# An antibody interface with citrate lyase subunit gamma

The target is citrate lyase subunit gamma from an unclassified Oceanispirochaeta: MQRSSDLETSAGSTGKSDVLVTVQRIKGDLKIELKSTLKNLYSESQKLIIKDTVNKLKEDHLLISVEDNQALDFVLKARLKAAVSALQRTEESS

The starting Fv, numbered sequentially along VH and VL, is: VH: QVQLQQPGTDLVKPGASVKLSCKASGYNILEHFMHWVKQRPGQGLEWIGNIFPGDGDTNQNEKFKNKATLTVDKSSSTAYMHLSSLTSEDSAVYYCAILDNGLNYWGQGTTLTVSS VL: DIVMTQSQKFMSTSVGDRVSVTCKASQNVGISVAWYQQKPGQSPKALIYSASYRYSGVPDRFTGSGSGTDFTLTISDVQSEDLTEYFCEQAFLSSMTFGGGTKLEIK

The two are predicted to dock like this:
Amino acid sequence: MQRSSDLETSAGSTGKSDVLVTVQRIKGDLKIELKSTLKNLYSESQKLIIKDTVNKLKEDHLLISVEDNQALDFVLKARLKAAVSALQRTEESS
Amino acid sequence: QVQLQQPGTDLVKPGASVKLSCKASGYNILEHFMHWVKQRPGQGLEWIGNIFPGDGDTNQNEKFKNKATLTVDKSSSTAYMHLSSLTSEDSAVYYCAILDNGLNYWGQGTTLTVSS
Amino acid sequence: DIVMTQSQKFMSTSVGDRVSVTCKASQNVGISVAWYQQKPGQSPKALIYSASYRYSGVPDRFTGSGSGTDFTLTISDVQSEDLTEYFCEQAFLSSMTFGGGTKLEIK
Repeated sequence: MQRSSDLETSAGSTGKSDVLVTVQRIKGDLKIELKSTLKNLYSESQKLIIKDTVNKLKEDHLLISVEDNQALDFVLKARLKAAVSALQRTEESS
Repeated sequence: QVQLQQPGTDLVKPGASVKLSCKASGYNILEHFMHWVKQRPGQGLEWIGNIFPGDGDTNQNEKFKNKATLTVDKSSSTAYMHLSSLTSEDSAVYYCAILDNGLNYWGQGTTLTVSS
Repeated sequence: DIVMTQSQKFMSTSVGDRVSVTCKASQNVGISVAWYQQKPGQSPKALIYSASYRYSGVPDRFTGSGSGTDFTLTISDVQSEDLTEYFCEQAFLSSMTFGGGTKLEIK
């Protein structure tokens, strides 16, 4: 199935205490890119949250870009769910 | 602005069930977990669980697995907690809350009294 | 389950003092700790998120510190309205646990 390689969706922001999550479909396996405006001492917990959330959403073949400004783990989870949901809706209408 | 509206009190009999409500407004309910917290008189705060209204996903304290069921009605922006097989141990204030960084708001709580 | 322990249930202090409320996590929770204030008959009010950041509108006299397992809420220049109860809380991964609370009382 061919889709736009430029299709991507996002949720959240890079504001204080938030996280911007951007997702797009890719051909390969799940890729996670952690980008921070400040160093994140606990990036391993963020990777665990992303992998677990994607698995429970039964998704794969995503590039997930995370720009974190010290968001709570539940906030990261919420933004990822919102971005994936938006991607699915956009794919359904295109 | 952000409001989480809960009924002030509810009185129920032992063995019954109750459905507590939390009506949310002033923010995008579909992008934030809704948390539920129990507080018995003179006691501390106890996390029951949460629900993500966007997809209905829940995370729950194992202690409440067989006591509380969390649901949401997206069309009315209302979260619900169903408590079953009520005993006097369930008499408490129950809060709904948004417990996010930068967006932290609590309902006023519903005082549930389980009494014959 | 992650247990959050506030070892002092009561602490005595005076207006104008500096007081520190401590909280210990049973495992490493990074900086995923918040602090709440609760006055009698009221809902909890958030003070600190991510161990050290104040919520909007929280006075500068409230500061949070710590990471990993040991966390502290410090109140400088204690005011009479600060003589109430404080809870720590962890939100690591998919769970959330509150400490047992610490009540600040007049000395």

All structures and binding changes here are computed predictions, not measurements.

## CDR-H3 and CDR-L1

VH H32 grazes target R79, VH G102 grazes target S17, and VH N104 has no steady contact. Is VH H32Y+G102K+N104H a good idea or a bad one?

Result: A good idea; predicted affinity rises, making this the current lead. VH K102 packs against target D18 and R79, and VH D100 gains a salt bridge to R79. The other new side chains add no contacts, so lysine's reach may explain the gain, though it is not tested alone.

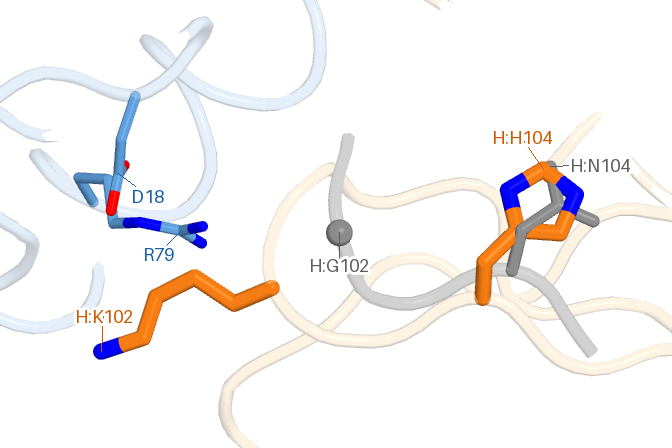
VH G102K and N104H near target D18 and R79, with the old binder laid onto the new pose (old side chains gray, new orange, target blue). The close-ups each come from a single predicted structure, whose polar contacts are dashed; the text goes by what most predictions agree on, which may be fewer bonds.

VH D100 now pairs with target R79, and VL G30 makes a backbone hydrogen bond to target Y42. Should we expect VH D100E + VL G30I to boost binding?

Result: No, expect little change; the lead stands. VH E100 keeps the bridge and packs on target V75, while VL I30 packs on target L41 and Y42. Lost hydrogen bonds to target S17 may offset this.

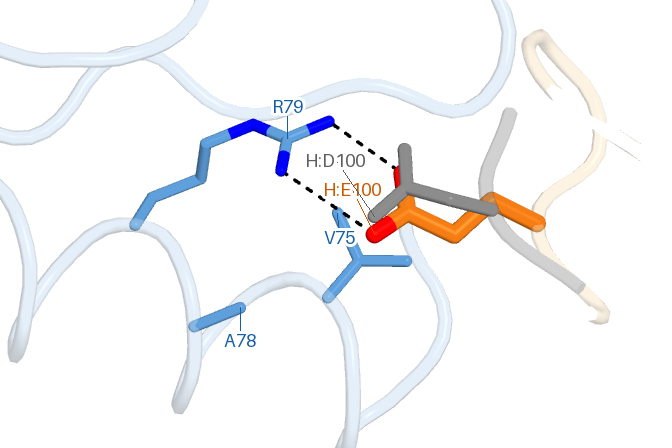
VH D100E beside target V75, A78 and R79.

VH K102 lies against target D18 and R79, and VL I31 against target Q70. Does VH K102R + VL I31W weaken the interaction?

Result: No, the modelled interaction tightens, and both substitutions are kept. VH R102 forms a salt bridge with target D18, although it sits near the like charge of R79. The broad VL W31 ring covers target Q70 and A71. Either could be responsible.

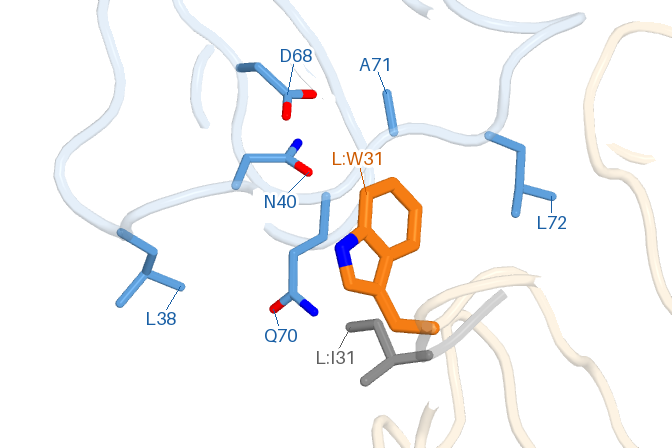
VL I31W near target Q70, A71 and L72.

VH N101 packs on target S17 and D18 and hydrogen-bonds to R79 and the K16 backbone. Is VH N101P better, worse or a tie?

Result: Better in the prediction, and it becomes the current lead. Proline gives up those hydrogen bonds and packs on target S17 and V75. Its ring restricts the backbone, plausibly holding CDR-H3 in a shape that fits.

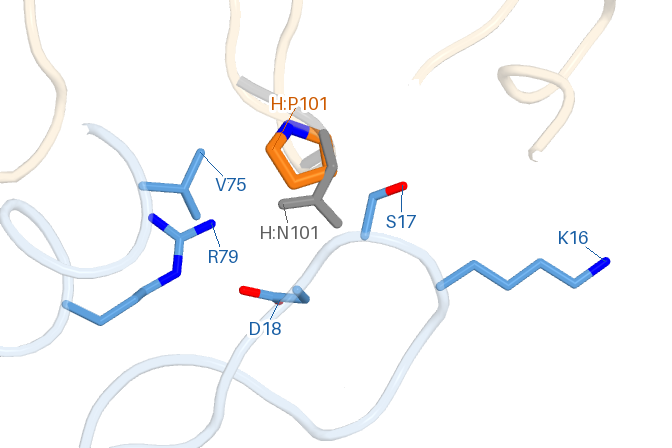
VH N101P among target K16, S17, D18, V75 and R79.

## Around target L72 and F74

VL A91 packs on target L72 and F74, and VL F92 on target Y42. Is VL A91Y+F92Y a good idea or a bad one?

Result: A bad idea; predicted binding drops sharply, so it is discarded. VL Y92 still meets target Y42, but VL Y91 loses F74. The alanine's space may be too small for a ring.

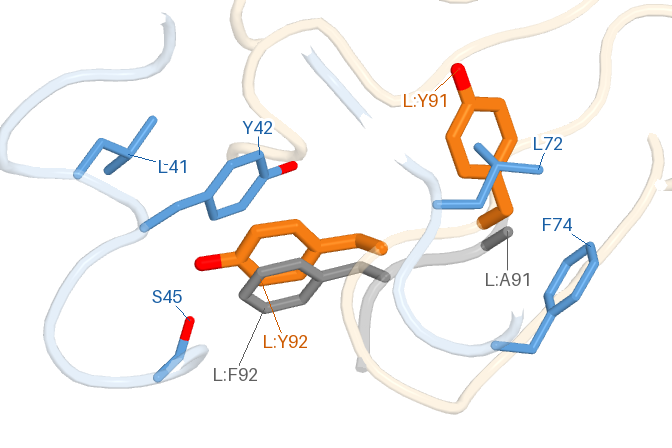
VL A91Y and F92Y near target Y42, L72 and F74.

VH F33 rests on target F74, K77 and A78, and VH P101 on target S17 and V75. Should we expect a boost from VH F33M+P101Q?

Result: No, expect a steep decline; the lead stands. Methionine loses target F74 and glutamine loses V75. Exchanging rigid rings for flexible chains probably loosens the fit.

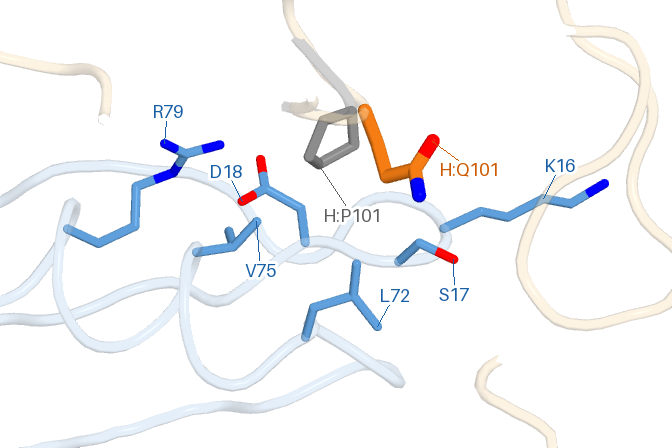
VH P101Q near target S17, L72 and V75.

VH F33 and P101 have those same contacts, while VL S32 only brushes target L72. Does VH F33Y+P101L + VL S32A weaken the interaction?

Result: Yes, the predicted interaction weakens greatly, and the variant is dropped. VH Y33 keeps its packing and adds a hydrogen bond to target K81, and VL A32 makes only glancing contact. VH L101 loses target V75, so removing proline is again a suspect.

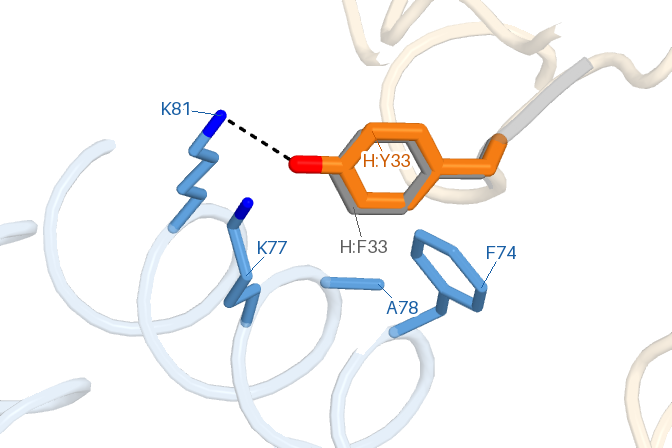
VH F33Y against target F74, K77, A78 and K81.

## CDR-H2 and CDR-L3

VH D57 forms salt bridges with target K77 and K81, VH L99 packs on target F74, and VL S94 skims target I49 and K77. How does VH D57T+L99P + VL S94G compare: better, worse or a tie?

Result: Far worse in the prediction, and it is rejected. No reliable bound arrangement emerges, so new contacts cannot be read. Threonine removes the charge facing the lysines, while proline and glycine may disturb their loops.

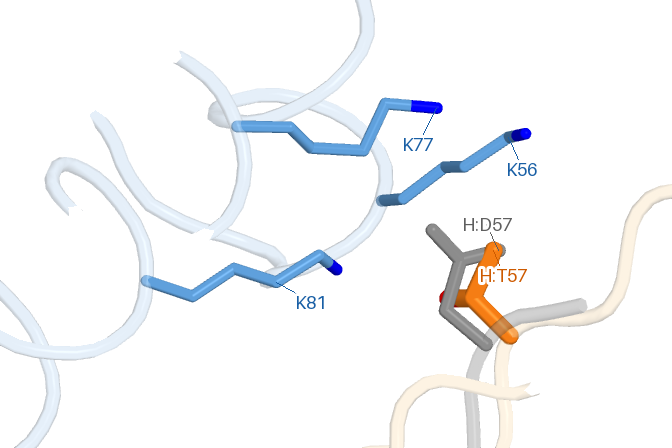
VH D57T near target K56, K77 and K81, with the variant laid onto the earlier design's pose.

VH E31 packs on target A82, VH D57 pairs with target K77 and K81, and VL L93 makes a backbone hydrogen bond to target D73. Is VH E31I+D57Y + VL L93G a good idea or a bad one?

Result: A bad idea; predicted binding falls steeply, and the lead stands. Again the complex cannot be placed with confidence. Both this variant and the previous one lack VH D57, hinting that its charge matters.

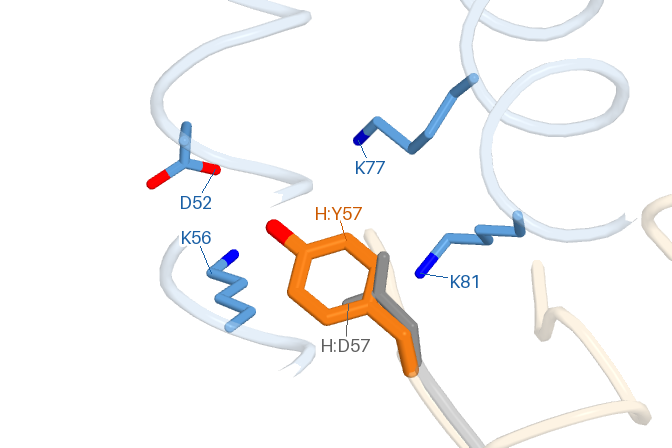
VH D57Y near target K77 and K81, with the variant laid onto the earlier design's pose.

VH F52 packs on target A78 and K81, and VL F92 on target Y42. Should we expect VH F52Y + VL F92T to help?

Result: No, expect much the same binding, so neither is kept. Tyrosine preserves the ring's packing. Threonine loses target Y42 and only grazes D73, suggesting that the VL 92 ring is dispensable.

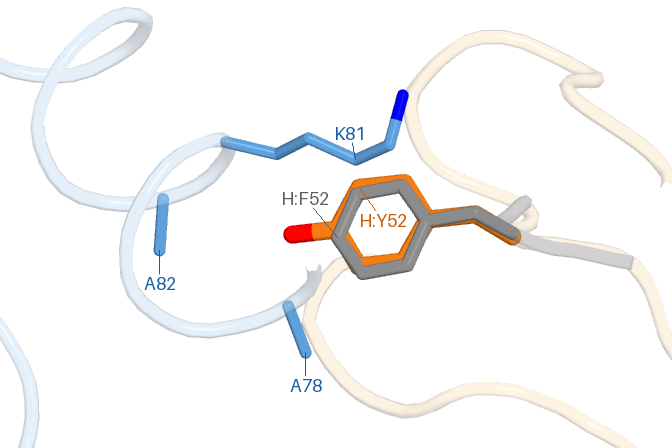
VH F52Y beside target A78, K81 and A82.

VL V29 brushes target Y42, and the VL L93 backbone bonds to target D73. Does VL V29T+L93E weaken the interaction?

Result: No, the modelled interaction is essentially unaffected, and the lead stays. VL T29 still brushes target Y42, while VL E93 has no lasting contact. Hydrogen bonds from CDR-L2 to target Q70 also disappear, so these contacts seem to contribute little.

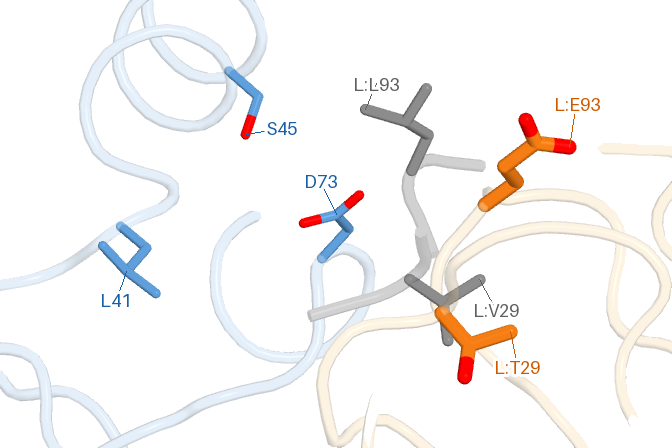
VL L93E and V29T near target L41, S45 and D73.

VH D55 forms a salt bridge with target K81, and VH P101 packs on target S17 and V75. Is VH D55E+P101D better, worse or a tie?

Result: Far worse as predicted, with no dependable binding position, and it is discarded. Glutamate keeps the charge but lengthens its reach. Aspartate removes proline's constraint and may bring a negative charge near target D18, perhaps the larger disruption.

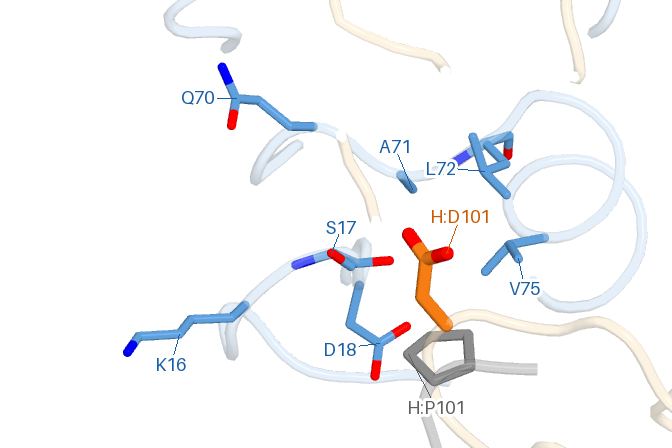
VH P101D near target S17, D18 and V75, with the variant laid onto the earlier design's pose.

## The target's K16 loop and the surrounding contacts

VH N59 hydrogen-bonds to target K77, while VH R102 packs on target D18 close to the positive R79. Is VH N59Q+R102Q a good idea or a bad one?

Result: A good idea; predicted affinity rises, and this becomes the current lead. VH Q59 keeps the bond to target K77. VH Q102 retains target D18 and hydrogen-bonds to the K16 backbone. A neutral amide plausibly keeps the reach without the repulsion, though the two substitutions are not separated.

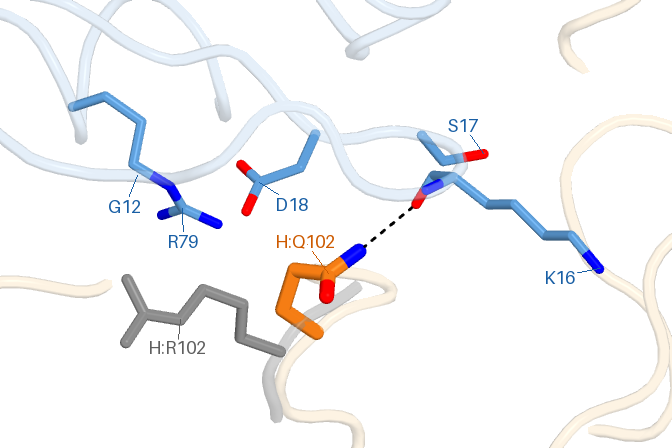
VH R102Q among target K16, S17, D18 and R79.

VH D57 pairs with target K81, and VL Y53 packs on target K16 and hydrogen-bonds to Q70. Should we expect a boost from VH D57Y + VL Y53L?

Result: No, expect a large decline; the lead stands. VH Y57 packs on target K77 and K81 and hydrogen-bonds to K77, but cannot replace the salt bridge. VL L53 keeps target K16 and loses Q70. The missing charge again looks costly.

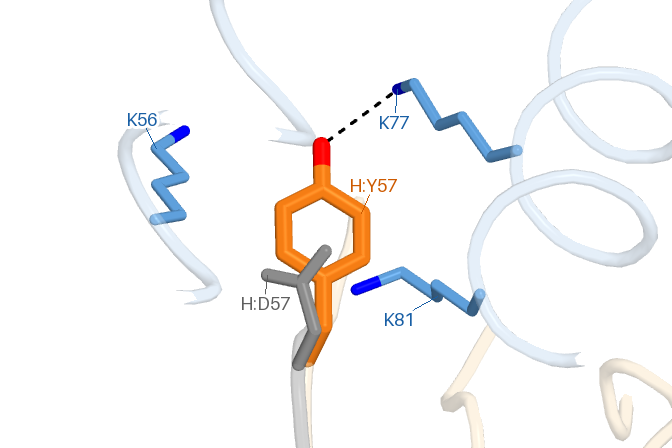
VH D57Y beside target K56, K77 and K81.

VH Q102 bonds to the target K16 backbone, VL W31 packs on target Q70 and bonds to its backbone, and VL L93 skims target S45 and D73. Does VH Q102F + VL W31I+L93G weaken the interaction?

Result: Yes, the predicted interaction weakens, and the variant is dropped. VH F102 packs on target G15 and D18, VL I31 still meets Q70, and VL G93 has no steady partner. Neither phenylalanine nor isoleucine can supply the lost hydrogen bonds, which may contribute.

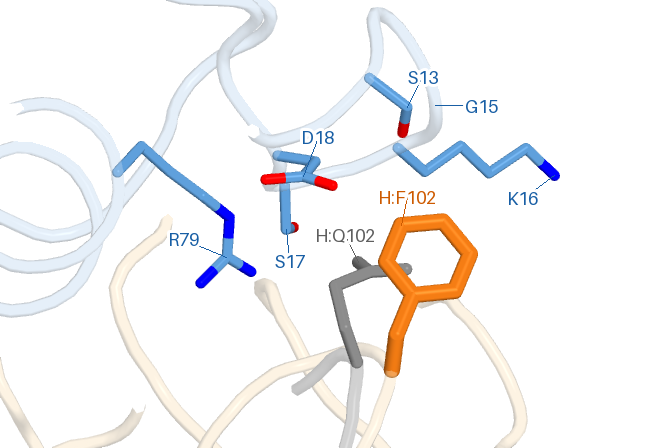
VH Q102F near target G15, K16, D18 and R79.

VH L99 now only grazes target F74, VH P101 packs on target S17, and VL S32 brushes target L72. Is VH L99S+P101A + VL S32I better, worse or a tie?

Result: Far worse in the prediction, so it is rejected. VL I32 gains packing on target Y42 and L72, but VH A101 loses S17 and VH D100 loses V75 and its bridge to R79. CDR-H3 may shift without proline.

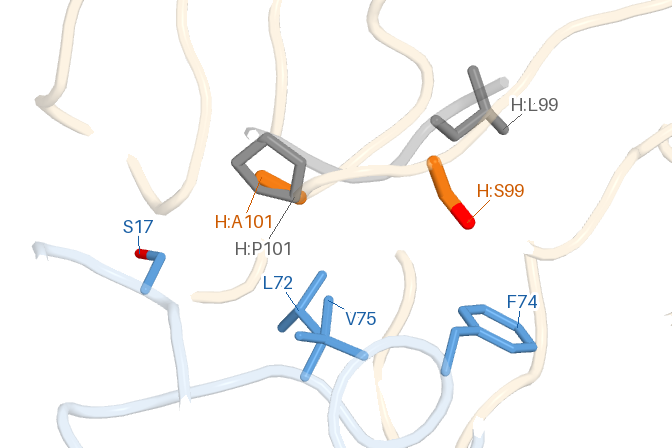
VH P101A and L99S near target S17, L72, F74 and V75.

VH E31 packs on target A82, and VL W31 packs and hydrogen-bonds at target Q70. Is VH E31D + VL W31F a good idea or a bad one?

Result: Neither, really; predicted binding holds steady, and the lead stays. VH D31 keeps target A82, while VL F31 scarcely reaches Q70. Tryptophan's hydrogen bond therefore seems inessential.

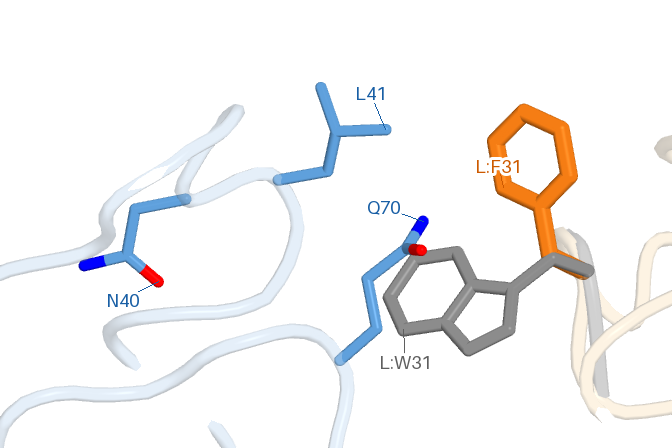
VL W31F near target N40, L41 and Q70.

## The whole interface

The best design overall carries VH H32Y+N59Q+N101P+G102Q+N104H + VL I31W. Its interface is confidently modelled, and it is predicted to bind far better than the start: VH: QVQLQQPGTDLVKPGASVKLSCKASGYNILEYFMHWVKQRPGQGLEWIGNIFPGDGDTQQNEKFKNKATLTVDKSSSTAYMHLSSLTSEDSAVYYCAILDPQLHYWGQGTTLTVSS VL: DIVMTQSQKFMSTSVGDRVSVTCKASQNVGWSVAWYQQKPGQSPKALIYSASYRYSGVPDRFTGSGSGTDFTLTISDVQSEDLTEYFCEQAFLSSMTFGGGTKLEIK

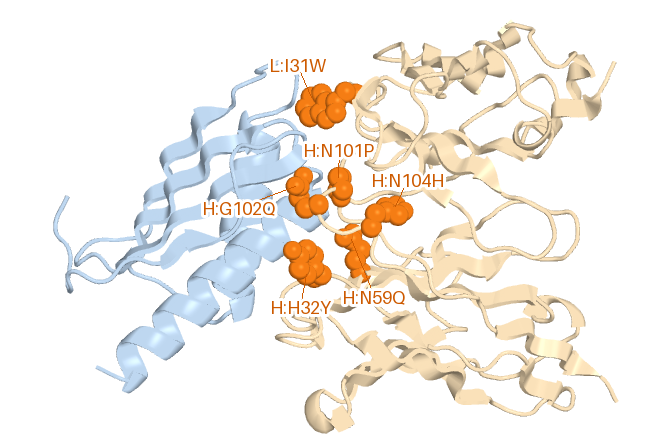
The final complex, with the target pale blue, the binder pale orange and side chains that differ from the start as orange spheres.

Along the target's helix, the predictions favor aromatic rings at VH 33 and 52, covering F74, K77, A78 and K81. They also favor acids facing its positive charges: VH D55 and D57 at K81, and either aspartate or glutamate at VH 100 for R79.

Beside target K16, S17 and D18, they favor proline at VH 101, the only substitution tested alone, and a long polar side chain at VH 102, ideally neutral glutamine. On the other chain, they lean toward a small VL 91 against target L72 and an aromatic VL 31 near Q70, while VL 92 and 93 tolerate some change.

The predictions argue against replacing VH P101, removing the charge of VH D57 or putting a bulky ring at VL 91. Every such variant fares far worse in the models, although each also carries other substitutions.